Q: The target is an Arm DNA-binding domain-containing protein from Mucilaginibacter: MIEKSFGYFFFLKQTKNKCDDVRFIYLKITVNGKSNEISTKRKCEPSKWDARSGRVNGSNVATKELNRFLNVFAMQVYQAKRWLMENKKEVSAQALKEVMTGNYGKPRIIS

The starting binder is a nanobody, numbered sequentially along its chain: QVQLQESGGGLVQAGGSLRLSCAASERILRNFNVGWFRQGPGKEREFAAAISAVDGSTYYADSVKGRFTISRDNDKNTVYLQMNSLKPDDTAVYYCAALFLLNDDKIREESNYHYWGQGTQVTVSS

Predicted starting complex, target first:
Amino acid sequence: MIEKSFGYFFFLKQTKNKCDDVRFIYLKITVNGKSNEISTKRKCEPSKWDARSGRVNGSNVATKELNRFLNVFAMQVYQAKRWLMENKKEVSAQALKEVMTGNYGKPRIIS
Amino acid sequence: QVQLQESGGGLVQAGGSLRLSCAASERILRNFNVGWFRQGPGKEREFAAAISAVDGSTYYADSVKGRFTISRDNDKNTVYLQMNSLKPDDTAVYYCAALFLLNDDKIREESNYHYWGQGTQVTVSS
């Protein structure tokens, strides 16, 4: 097995810009040129989002908690990759998403 | 190489208390949701309690709410389950498990957990 490329970043998902003027934060994972997206199910006002760092600007309690959540979420990508490698499974963006969301190996995989 | 280990089980009289511990071989528990599940004699394994990795929110099955308290000790990389007012129906093998960080709605569902301990027996005598 040869791993060619692996990357991820957080971004604000484009929405219809409804009355709340907030967007959901997503993680994009790319493995060997193929991508998948995972919703963090957290929102951020675009004016507070730092796209370069993939984090929220500010120092209030809510902002610190959101950025801590994003840090943990990012670490979970590496832990999911490790889990797949330890179980001798192929690492793909889809497999990483399935591990992180608790859906890996369900009904289709013969144990 | 991550391994979870429960401890603190044993025999206790009804109305008594026990504290279970769940420790990990690596410092992973602060990054995972941690749940306690139990399997009584002849029963399916069921959710008992969980603690979120993000904000520390706690979740309990209705059958244990008010009697069990889950907590985390950051310095020891350990999660505890304090069990008070124990009843014979609480007799079970108790398992701790770690859930990858995502939807809180899945914290109660055992099929989503990726790391499991071997379990510790709790027996509550009448």

A: All structures and outcomes here are computed predictions, and none has been tested experimentally.

Q: What does L101D in the binder's CDR3 do?

A: Predicted affinity falls. The leucine lies against target F69, V72, F73 and Q76, and its backbone hydrogen-bonds to Q76. With aspartate, the binder has no reliable placement on the target. This helical patch is mostly hydrophobic, so burying a charge there is probably costly. The starting design remains the baseline.

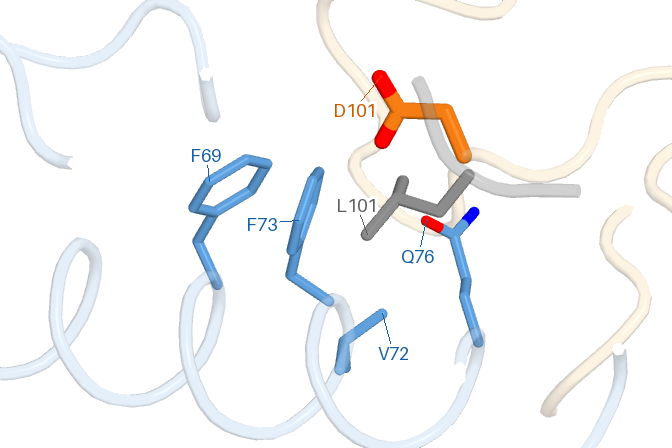
L101D beside target F69, V72, F73 and Q76, with the old side chain gray, the new one orange and target residues blue. Throughout, dashed lines are the polar contacts of just the one model drawn; the discussion ignores those that don't recur across predictions.

Q: And K106T, also in CDR3?

A: It is predicted to be tolerated, with no real change. The binder's lysine only grazes target T101 and N103, and threonine grazes just T101. There seems to be little to lose at this peripheral position, and the baseline keeps its lysine.

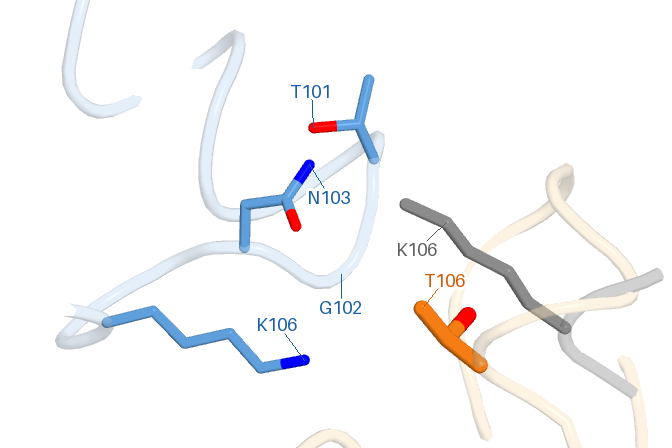
The binder's K106T with target T101, G102, N103 and K106.

Q: How does N112H in CDR3 fare?

A: The calculation is indifferent to it. Asparagine rests on target G102 and hydrogen-bonds to target K106. Histidine touches both and hydrogen-bonds to the G102 backbone instead, while the binder's Q1 gains contact with target E86. Trading one hydrogen bond for another may explain the tie, and the replacement is not kept.

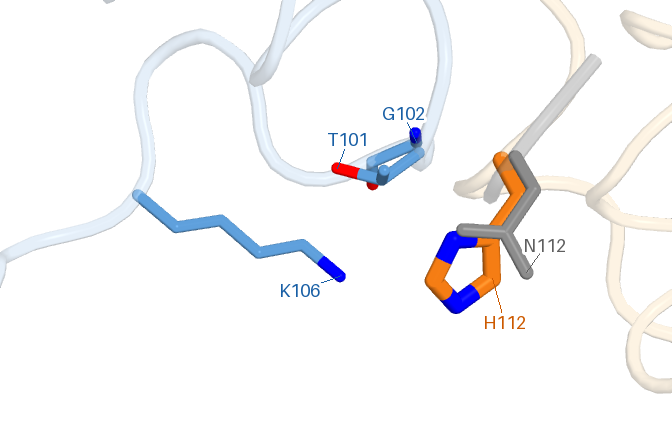
N112H with target T101, G102 and K106.

Q: What about E26D/L101F/Y115N, across CDR1 and CDR3?

A: This variant is expected to be a weaker binder and is dropped. In the baseline, E26 forms a salt bridge with target R82, L101 occupies the hydrophobic patch, and Y115 lies on target W83. The variant has no dependable pose. Phenylalanine could crowd the patch, or asparagine could cover W83 poorly, but the three effects cannot be separated.

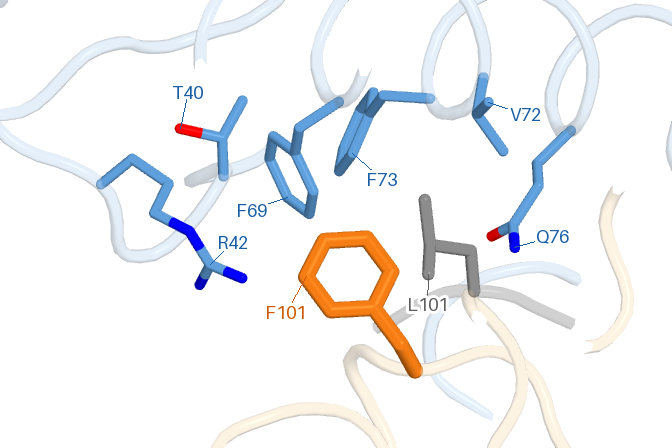
L101F with target T40, R42, F69, V72, F73 and Q76.

Q: What happens with S111Y in CDR3?

A: Predicted affinity stays about level. Serine's hydrogen bond to target K106 gives way to tyrosine packing against that lysine, and the binder's Q1 again reaches target E86. A lysine offers both a charged tip and a hydrocarbon stem, so either partner may suit it. The baseline is unchanged.

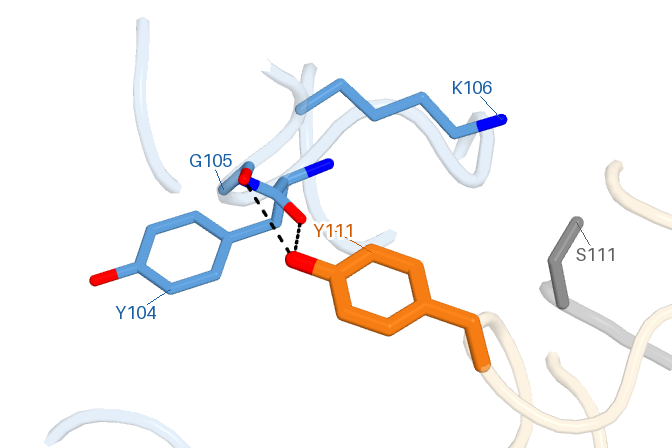
S111Y with target Y104, G105 and K106.

Q: And E26D/N31E/L101I, in CDR1 and CDR3?

A: Predicted affinity rises sharply, and this variant becomes the baseline. D26 loses the salt bridge to target R82 and only brushes Q79. E31 keeps asparagine's contact with target V72 and backbone hydrogen bond to Q76, and adds M75. I101 has the same partners as the leucine.

Further along CDR3, the binder's L102 gains a backbone hydrogen bond to target K41, its N103 a hydrogen bond to the target's M100 backbone, and its D105 a salt bridge with K41. The loop may be seated better, though no single replacement can take the credit.

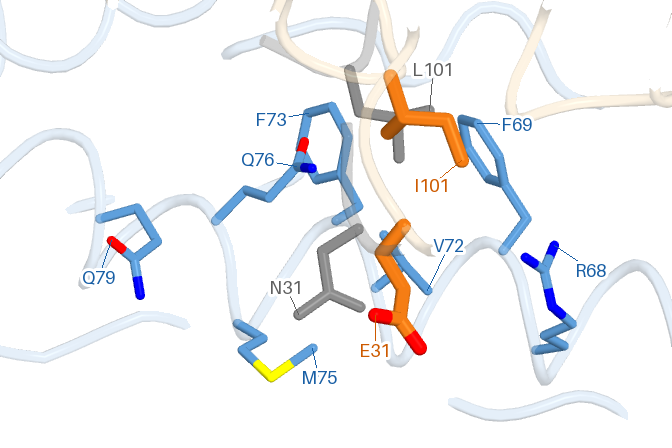
L101I and N31E with target R68, F69, V72, F73, M75, Q76 and Q79.

Q: What does V54L do in CDR2?

A: It is disfavored by the calculation, so valine stays. Valine makes only glancing contact with target R42, whereas leucine packs against F69. The contacts do not explain the loss, and they show that added hydrophobic contact need not help.

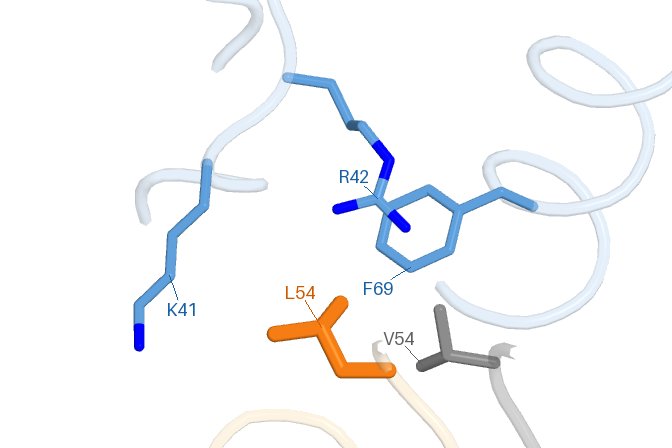
V54L with target K41, R42 and F69.

Q: How about I28H/F32V in CDR1 together with N103A in CDR3?

A: The combination is predicted to be very damaging and is discarded. I28 rests on target Q79, while histidine finds no lasting partner. F32 covers target Q76 and Q79, while valine scarcely reaches Q76. Alanine at binder position 103 still touches target T101 but cannot make asparagine's hydrogen bond to the M100 backbone.

The binder's E31 also leaves M75, and its L102 leaves T101. New contacts, including a salt bridge from binder D104 to target K41, apparently fail to compensate. How the cost divides among the replacements is unknown.

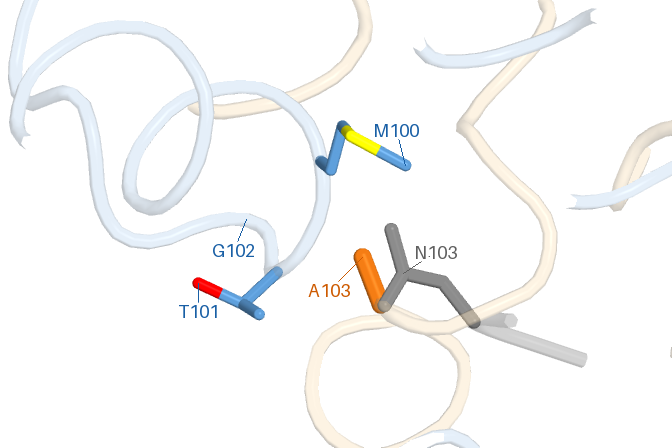
The binder's N103A with target M100, T101 and G102.

Q: What is the effect of I101V?

A: The variant is expected to be a much weaker binder, and isoleucine is retained. Valine still touches target F69, V72, F73 and Q76 and keeps the backbone hydrogen bond, although the binder's E31 loses V72. Such similar contacts hardly account for so large a drop. With one carbon fewer, valine may fill the patch less snugly.

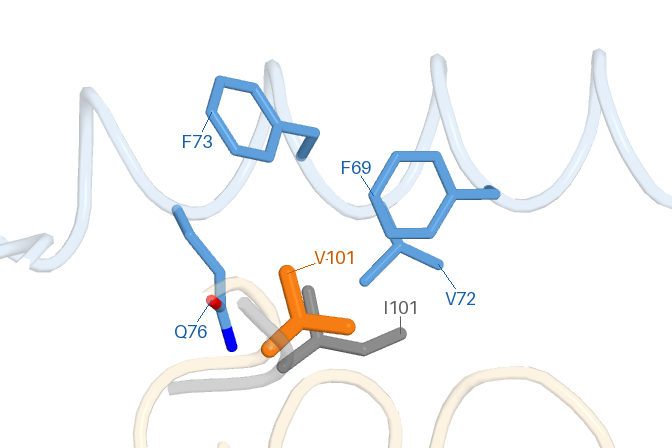
I101V with target F69, V72, F73 and Q76.

Q: And R30H in CDR1 with F100G/N112Q in CDR3?

A: This set is computed to be unfavorable and is not adopted. Arginine and histidine at position 30 both just skim target R68. Q112 packs on target G102 and hydrogen-bonds to its backbone, where asparagine now makes only faint contact. F100, however, spans target Q76, Q79, A80, V99 and M100, and glycine keeps only a trace of contact with Q76. Losing the ring is the likeliest cause, though it is not tested alone.

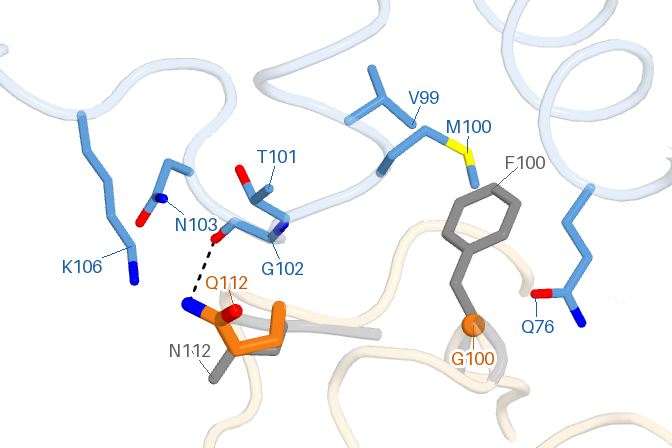
F100G and N112Q with target Q76, V99, M100, T101, G102, N103 and K106.

Q: What about N112K?

A: The calculation favors it, and it joins the baseline. Where asparagine hardly meets target G102, lysine packs against it and hydrogen-bonds to target N103. The binder's H114 also gains contact with G102. Lysine's reach into this loop seems to outweigh any repulsion from the target's nearby K106.

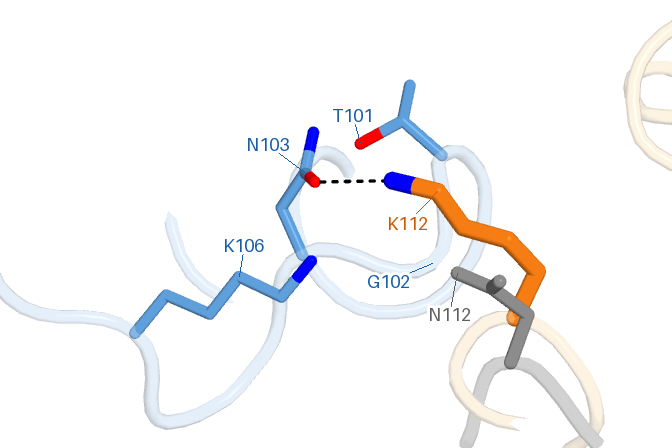
N112K with target T101, G102, N103 and K106.

Q: How does D104N in CDR3 turn out?

A: Predicted affinity drops, so aspartate stays. In this baseline D104 forms a salt bridge with target R42, whereas asparagine holds no steady contact. The two side chains are nearly the same size, which points to the negative charge as what matters.

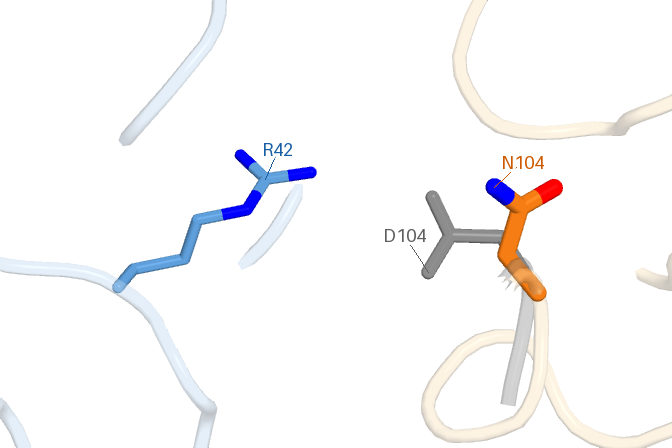
D104N with target R42.

Q: And the binder's N103Q?

A: It is computed to be strongly unfavorable and is left out. Asparagine hydrogen-bonds to the target's M100 backbone and rests on T101. Glutamine touches T101 and G102 but loses that bond. The salt bridge from binder D104 to target R42 also disappears, as does binder H114's contact with G102. The extra methylene probably misplaces the amide and disturbs the surrounding loop.

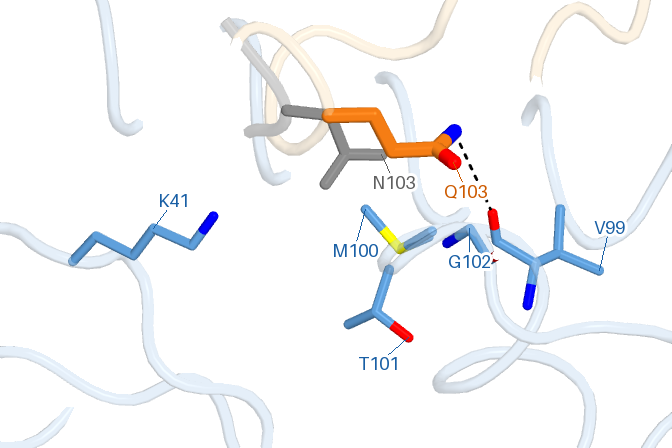
The binder's N103Q with target K41, V99, M100, T101 and G102.

Q: What does L102V do in CDR3?

A: The variant is expected to be a stronger binder and becomes the baseline. Leucine packs against target T40, K41, F73 and T101. Valine keeps T40 and F73, picks up F69, and makes a backbone hydrogen bond to K41 that leucine lacks in the preceding baseline. The binder's D105 now packs against K41, and its H114 trades contact with G102 for a hydrogen bond to target W83. The smaller side chain may let the loop settle closer to K41.

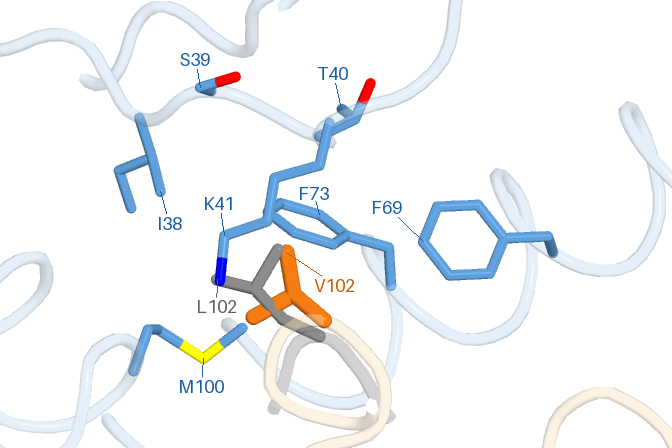
L102V with target I38, S39, T40, K41, F69, F73 and M100.

Q: What about H114V, near the end of CDR3?

A: The replacement is computed to be neutral and is not carried forward. Histidine touches target W83 and V99 and hydrogen-bonds to W83, while valine keeps only the packing on W83. The binder's S111 gains a hydrogen bond to target K106, which may offset the loss.

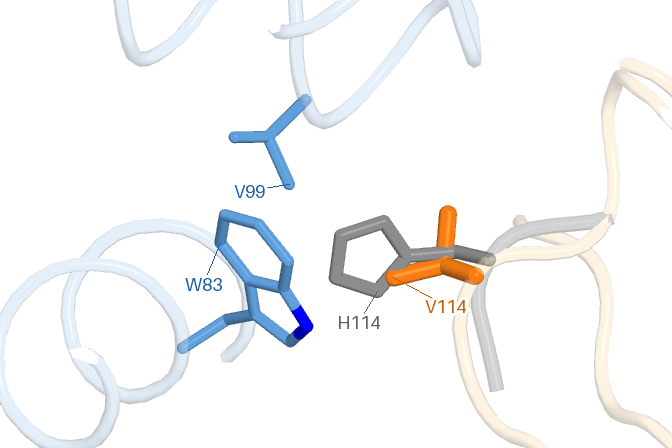
H114V with target W83 and V99.

Q: And I28M in CDR1 with D105S/Y115E in CDR3?

A: Together they are predicted to be damaging, and the baseline stands. Methionine loses isoleucine's contact with target Q79, serine gives up aspartate's salt bridge and packing with K41, and glutamate only grazes W83, where tyrosine lies against the ring.

Hydrogen bonds from binder V54, V102 and H114 to target R68, K41 and W83, respectively, also vanish. The binder's I101 regains F73, but its R27 comes close to the like-charged target R82. Any of the three replacements could contribute.

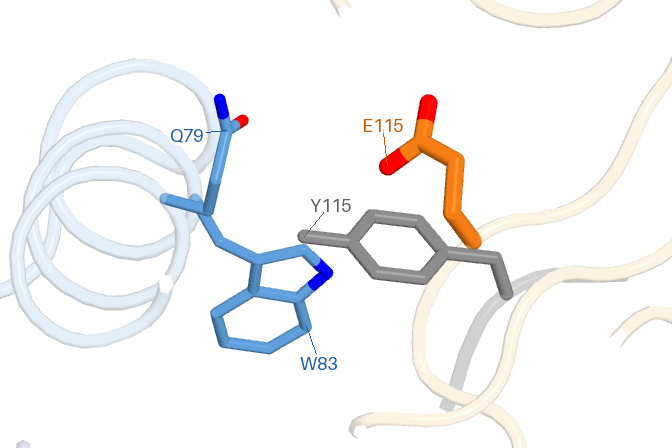
Y115E with target Q79 and W83.

Q: What happens with I101E?

A: Predicted affinity falls steeply, and the variant is rejected. Isoleucine packs against target F69, V72 and Q76, with its backbone bonded to Q76. Glutamate leaves no credible pose. As with aspartate, the likely problem is a carboxylate on a hydrophobic surface.

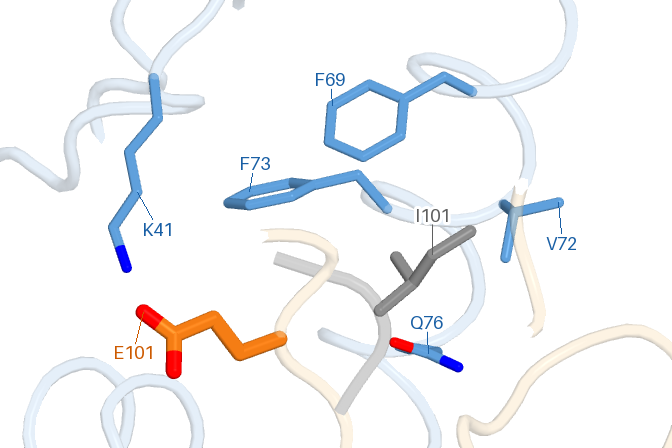
I101E, laid onto the earlier design's pose, with target K41, F69, V72, F73 and Q76.

Q: Which design is best overall?

A: The one carrying E26D/N31E/L101I/L102V/N112K, which has a confidently modelled interface and is expected to be a much stronger binder than the start: QVQLQESGGGLVQAGGSLRLSCAASDRILREFNVGWFRQGPGKEREFAAAISAVDGSTYYADSVKGRFTISRDNDKNTVYLQMNSLKPDDTAVYYCAALFIVNDDKIREESKYHYWGQGTQVTVSS

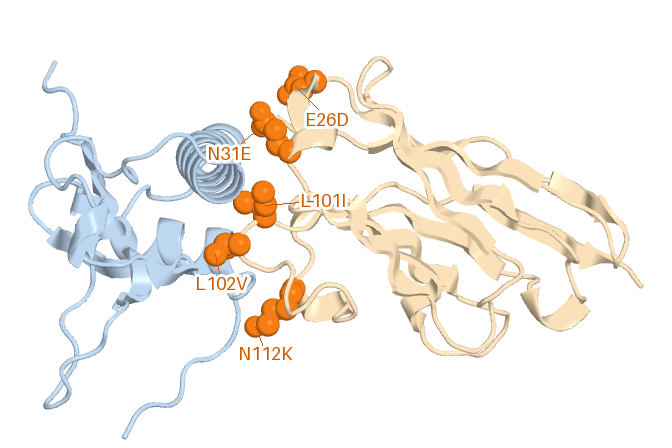
The final complex, with the target pale blue, the binder pale orange and side chains that differ from the start as orange spheres.

Q: What does this target want from a binder?

A: The predictions favor a hydrophobic CDR3 core against the target's helices. Binder position 101 does best with isoleucine on target F69, V72 and Q76, and position 102 prefers valine to leucine beside T40 and F73. Around these, they favor a short amide at binder 103 for the target's M100 backbone, a negative charge at 104 for R42, and lysine at 112 for the loop around G102.

Other preferences rest on combined replacements and are less certain: binder F100 against target A80, V99 and M100, I28 and F32 on Q79, E31 on V72 and M75, D105 on K41, and Y115 on W83. Binder D26 also pairs with target R82 in the final model. Binder positions 106, 111 and 114 each tolerate the one alternative tried.

The calculation disfavors acidic residues or valine at binder 101, glutamine at 103, loss of the charge at 104, and leucine at 54. Near the core, a difference of a single carbon can change predicted affinity greatly.